# Minibinder variants against an AbiEii/AbiGii toxin family protein

The target is a bacterial nucleotidyl transferase of the AbiEii/AbiGii toxin family.

Target sequence: MKKTLAAVNQMLELGIITDYAIGGGMAAMFYMEPVLTYDLDIFCVLPGEEKGLNILAPIYEWADQAGYKTFREHLLIEGLPVQFIPVYNDLVREAVEKAVGKKIGPLKARVVAPEYLVAIMLQTARKKDAVNALKMLEEAKIDRRALSKILKKYGLAAKFSALEGPL

Starting binder: MSLEELRDEAEAAADRAGELVSGPKNLVAVAMYKIALMDSPNESIRLLRKYYDEYQADPSEYSEKVEPMVQAFKAYLRELEREYQ

All structures and binding outcomes here are a model's predictions, computed rather than measured.

## 1. Gly23Asp

With Gly23Asp, predicted binding is much weaker than for the parent, here the starting binder. Neither residue makes a consistent contact with the target from this loop, so contacts don't explain the loss. Glycine may allow a backbone turn before helix 2 that aspartate adopts less easily.

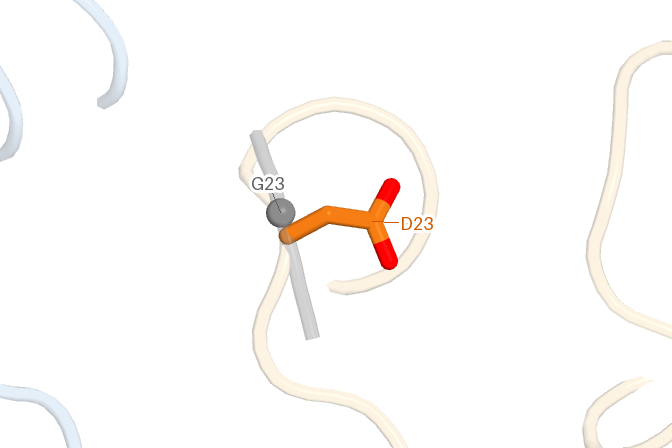
Gly23Asp, with the old residue in gray and the new one in orange; target residues, blue in close-ups, are too distant to appear. Dashes in these pictures mark polar contacts in a single prediction; a bond that most other predictions lack is treated as absent in the text.

## 2. Glu19Arg

Glu19Arg comes out far behind in the prediction. The parent's Glu19, on helix 1, lies against target Arg72 and forms a salt bridge with it. Arginine still touches Arg72 but puts positive charge beside positive charge, probably turning attraction into repulsion. Binder Asp15 also loses its packing against Arg72, and binder Pro24 its contact with target Asp64.

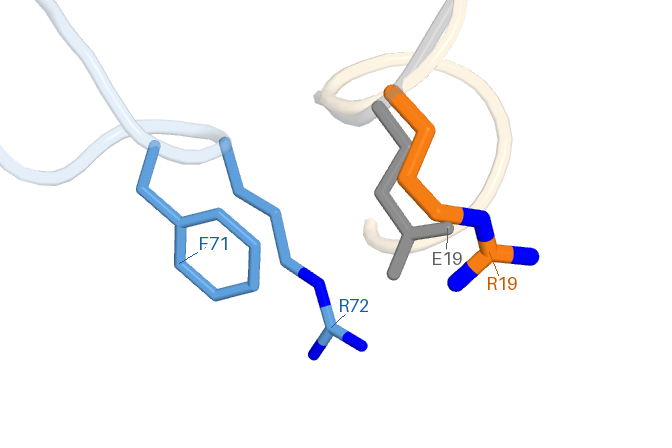
Glu19Arg beside target Phe71 and Arg72.

## 3. Met32Trp

Met32Trp makes predicted binding much weaker. Met32, on binder helix 2, sits in a hydrophobic patch formed by target Leu53, Ile55, Leu56 and Pro86. The variant cannot be placed reliably on the target, so its contacts are unknown. A large, rigid indole may simply not fit where a flexible methionine does.

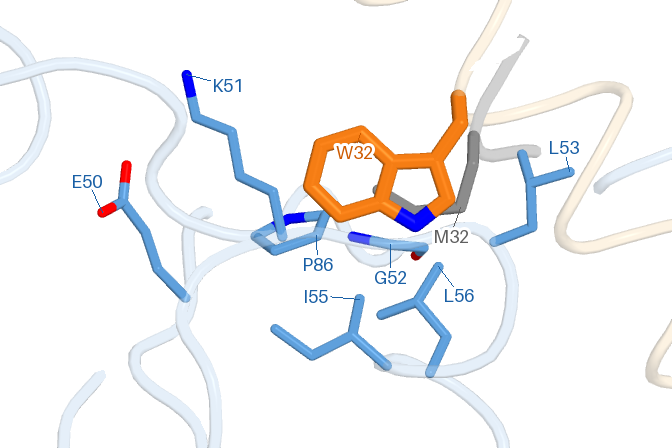
Met32Trp among target residues including Leu53, Ile55, Leu56 and Pro86.

## 4. Met32Ile

Met32Ile comes out ahead in the prediction and becomes the parent. Isoleucine touches the same target residues as methionine, namely Leu53, Ile55, Leu56 and Pro86, and binder Val30 gains a contact with target Glu73. The likely advantage is shape: a compact, branched side chain can fill this hydrophobic patch while giving up less freedom of movement.

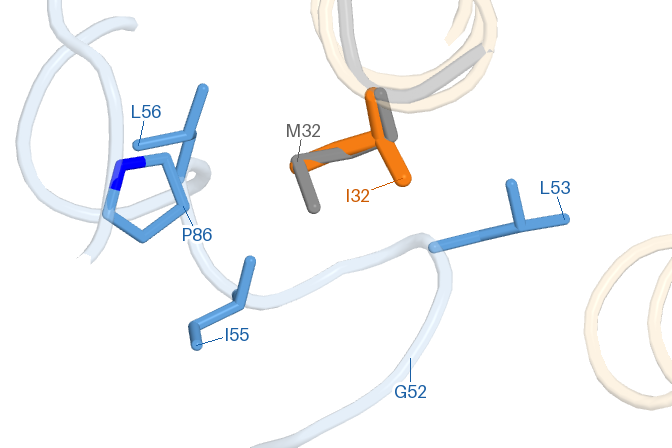
Met32Ile with target Gly52, Leu53, Ile55, Leu56 and Pro86.

## 5. Glu19Ile

Predicted binding is far weaker with Glu19Ile. Isoleucine keeps the packing against target Arg72 but cannot form glutamate's salt bridge. Binder Asp15 loses both its packing and its salt bridge with that arginine, and binder Pro24 no longer touches target Glu61. Taken with Glu19Arg, this suggests that position 19 needs negative charge, and that touching Arg72 is not enough.

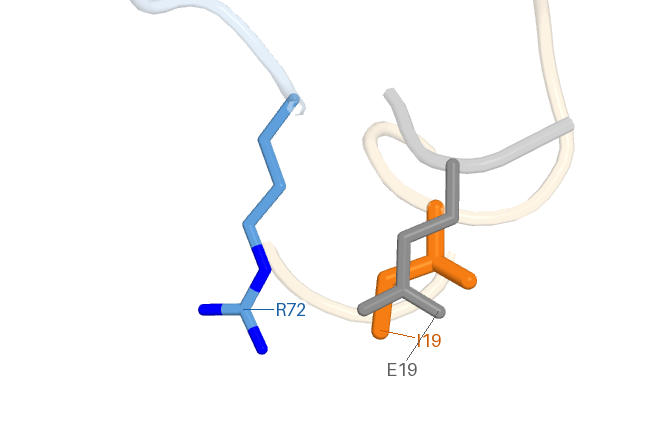
Glu19Ile next to target Arg72.

## 6. Glu54Tyr

Glu54Tyr falls far behind the parent in the prediction. Glu54, on binder helix 3, hydrogen-bonds to the backbone of target Leu53, whereas the variant has no dependable bound structure. A carboxylate is a good partner for a backbone NH, and a bulky phenol probably cannot reproduce that geometry.

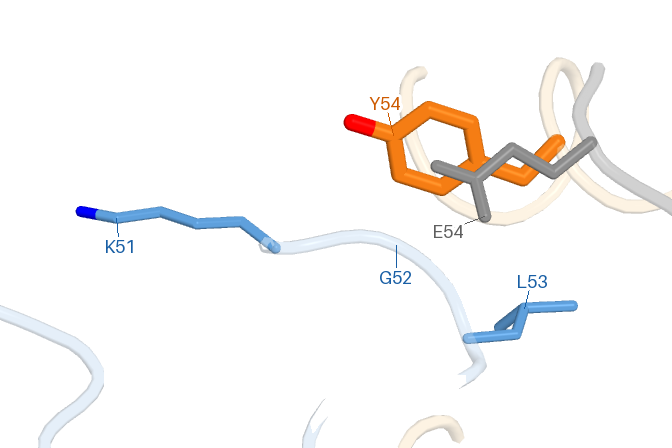
Glu54Tyr alongside target Lys51, Gly52 and Leu53.

## 7. Met38Phe

For Met38Phe, predicted binding is much weaker. Near the end of binder helix 2, Met38 rests against target Ile85 and Tyr88, while its backbone hydrogen-bonds to target Thr124. The variant's placement is too uncertain to read contacts from. Methionine may bend into a space that a flat ring cannot, although both are hydrophobic.

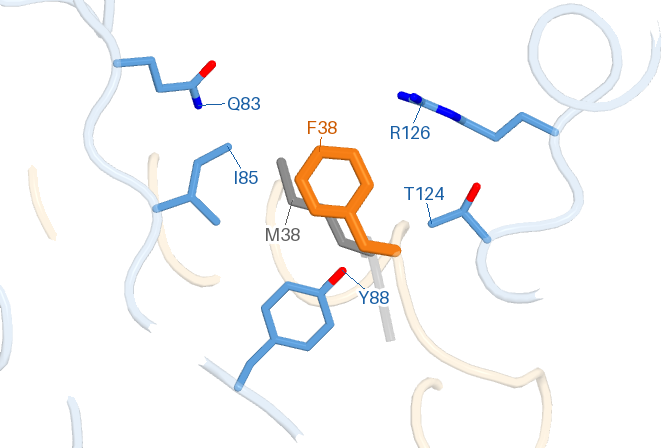
Met38Phe with target Gln83, Ile85, Tyr88, Thr124 and Arg126.

## 8. Tyr62Glu

The prediction puts Tyr62Glu far behind. Tyr62, in a binder loop, only grazes target Leu53 and Asn54, and the variant settles into no trustworthy complex. Such light contact hardly explains so large a loss. The ring may support the binder's own fold or help cover Leu53, roles that a charged glutamate would fill poorly.

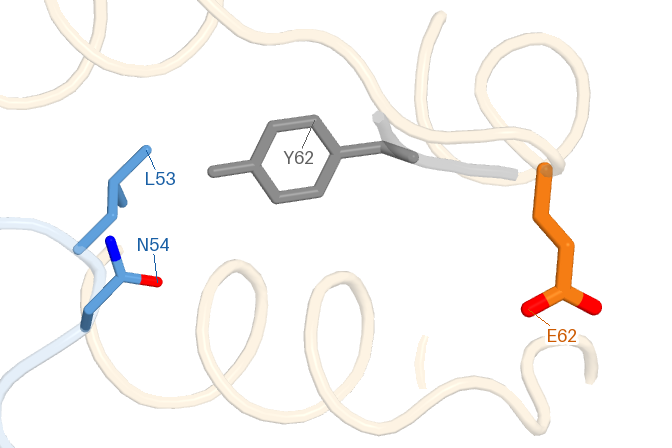
Tyr62Glu laid onto the parent's pose, near target Leu53 and Asn54.

## 9. Ala29Gln

Ala29Gln gives far weaker predicted binding. Ala29, on binder helix 2, sits directly against target Leu53. No reliable arrangement emerges with glutamine, but a plausible reading is that the chains approach too closely here to admit a longer, polar side chain.

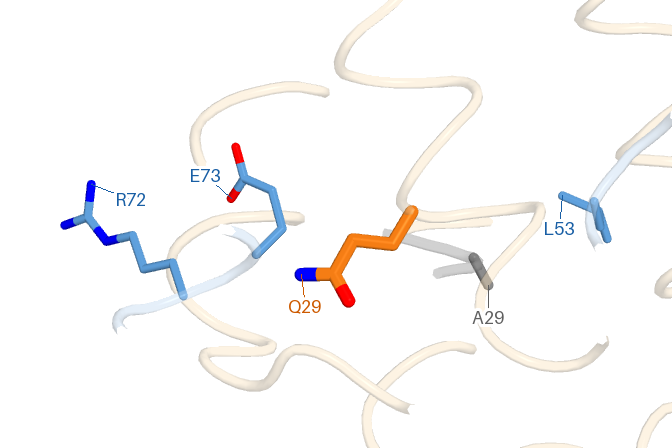
Ala29Gln laid onto the parent's pose, with target Leu53, Arg72 and Glu73.

## 10. Glu4Asp

Glu4Asp leaves predicted binding about the same, and the parent keeps Glu4. This glutamate, early in helix 1, only brushes target Lys127, and the shorter aspartate makes no lasting target contact. The substitution preserves the charge, and the marginal contact it gives up seems to matter little.

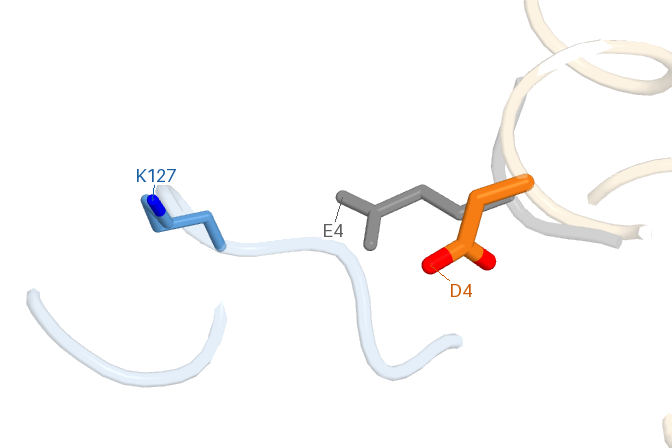
Glu4Asp near target Lys127.

## 11. Leu37Pro

With Leu37Pro, the design comes out far behind in the prediction. Binder Leu37 has no persistent target contact, and the variant's binding mode is unresolved. The cause is probably structural: proline lacks the backbone NH that a helix needs, and could distort helix 2 right beside the binder's Met38.

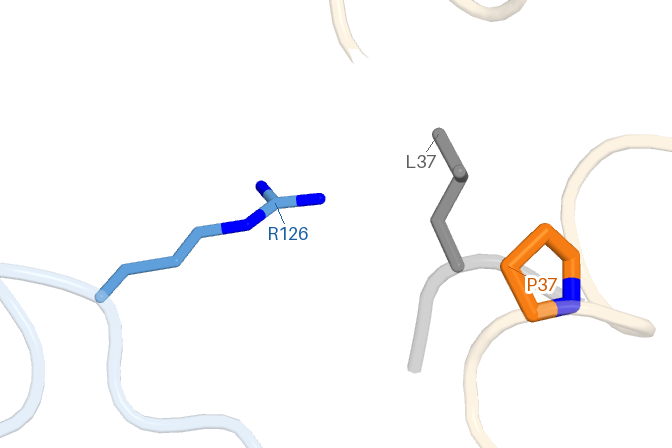
Leu37Pro with target Arg126.

## 12. Asp39Pro

Predicted binding is stronger with Asp39Pro, which joins Met32Ile in the parent. Asp39, in the loop after binder helix 2, touches target Tyr88 and Asn89 and hydrogen-bonds to the latter. Proline keeps only the Tyr88 contact, while Glu43 on binder helix 3 takes over the packing and hydrogen bond with Asn89.

Proline's ring suits an aromatic neighbour, and it may also stiffen the loop in a shape that brings Glu43 within reach. Compared with Leu37Pro, it shows how differently proline can behave within a helix and just beyond it.

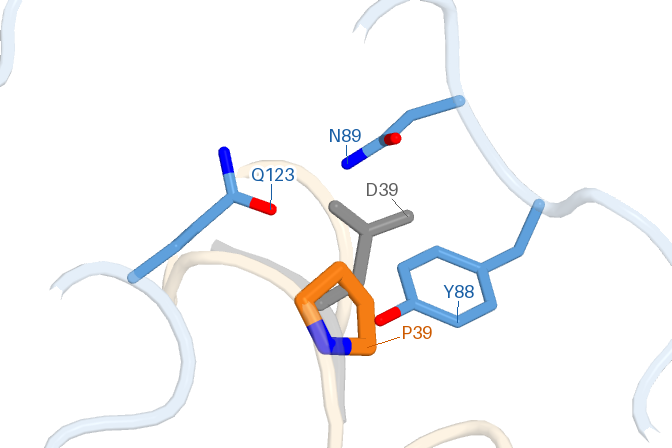
Asp39Pro beside target Tyr88, Asn89 and Gln123.

## 13. Ile32Tyr

Ile32Tyr comes out behind in the prediction, so Ile32 stays. Tyrosine retains contact with target Leu53, Ile55 and Leu56 and adds hydrogen bonds to the backbone of the last two, but loses target Pro86. Binder Lys25 loses its hydrogen bond to target Asn54, binder Val28 its packing there, and binder Tyr33 its contact with target Leu53.

New contacts from binder Glu19 to target Phe71 and from binder Ile35 to target Pro86 do not make up the difference. As with tryptophan, an aromatic ring seems too bulky for this site, and here it appears to displace its neighbours.

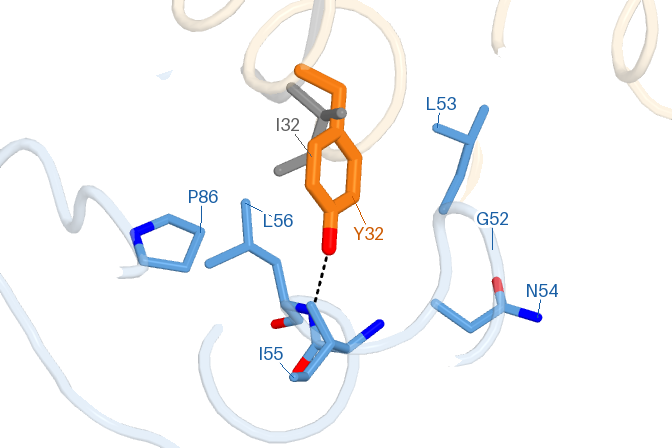
Ile32Tyr with target Gly52 through Leu56, and Pro86.

## 14. Val28Ser

Val28Ser makes predicted binding stronger and is carried forward. Val28, on binder helix 2, lies against target Asn54, Leu56 and Tyr60. Serine keeps those contacts, adds target Ala57, and hydrogen-bonds to the backbone of target Leu53, Ile55 and Leu56.

Nearby, binder Ala29 gains a backbone-to-backbone hydrogen bond with target Leu53, and binder Pro24 reaches target Ala57. Binder Lys25 trades its hydrogen bond with target Asn54 for packing, and binder Val30 loses touch with target Glu73. The small hydroxyl probably satisfies backbone groups that valine can only cover, letting this stretch of the target settle closer.

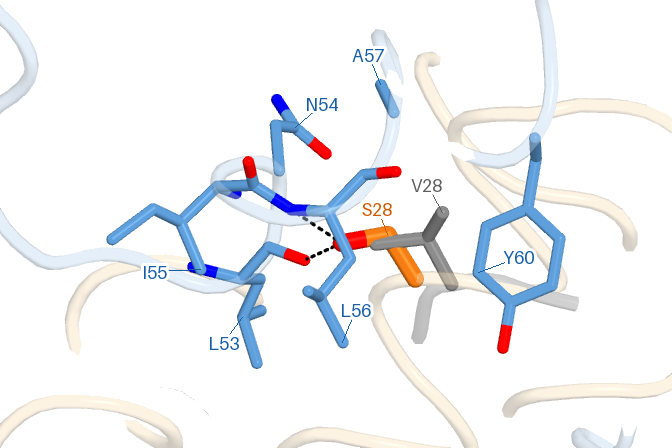
Val28Ser with target Leu53 through Ala57, and Tyr60.

## 15. Gly18Ala

Gly18Ala comes out roughly level in the prediction and is not kept. On binder helix 1, Gly18 scarcely reaches target Arg72, while alanine's methyl group rests against it. Elsewhere, binder Ile35 loses its contact with target Pro86. The changes may offset each other, or both may be minor.

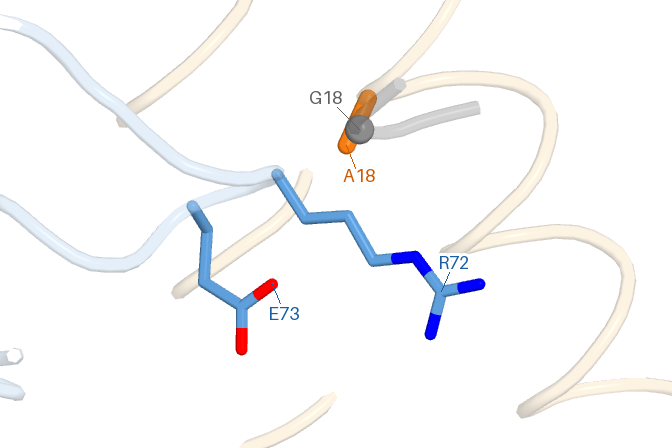
Gly18Ala next to target Arg72 and Glu73.

## The best design and what the predictions favor

The best variant is Val28Ser + Met32Ile + Asp39Pro, with much stronger predicted binding than the starting binder and a confidently modelled interface.

Final binder: MSLEELRDEAEAAADRAGELVSGPKNLSAVAIYKIALMPSPNESIRLLRKYYDEYQADPSEYSEKVEPMVQAFKAYLRELEREYQ

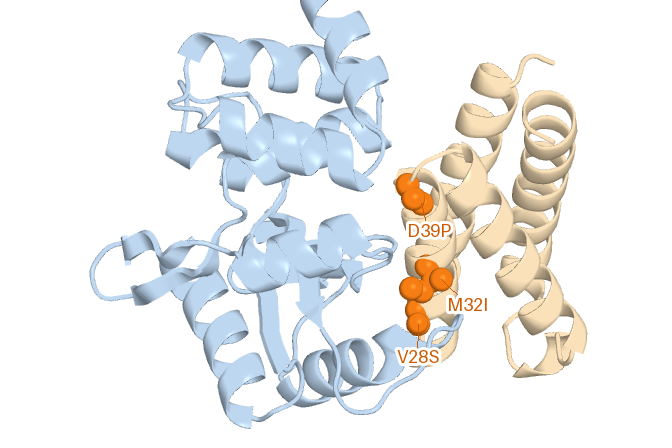
The whole final complex, with the target in pale blue, the binder in pale orange and the side chains from Val28Ser + Met32Ile + Asp39Pro as orange spheres.

The predictions favor an interface carried by binder helix 2, with small or compact side chains facing the target's Leu53 to Leu56 stretch. On the binder, that means serine at 28 to hydrogen-bond to the target backbone, alanine at 29 for a close approach, and isoleucine at 32 for the hydrophobic patch. Further along, they favor flexible methionine at 38 against target Ile85 and Tyr88, then a loop proline at 39, with binder Glu43 meeting target Asn89.

On the flanking helices, the predictions favor acidic side chains: binder Asp15 and Glu19 paired with target Arg72, and binder Glu54 at the backbone of target Leu53. The binder's Gly23 and Tyr62 are also worth keeping, and in the final complex Tyr62 rests against target Leu53 and hydrogen-bonds to target Asn54.

The binder substitutions to avoid, as predicted, are aromatic rings at 32, 38 or 54, a long polar side chain at 29, loss of the negative charge at 19, acidic residues at 23 or 62, and proline within helix 2 at 37.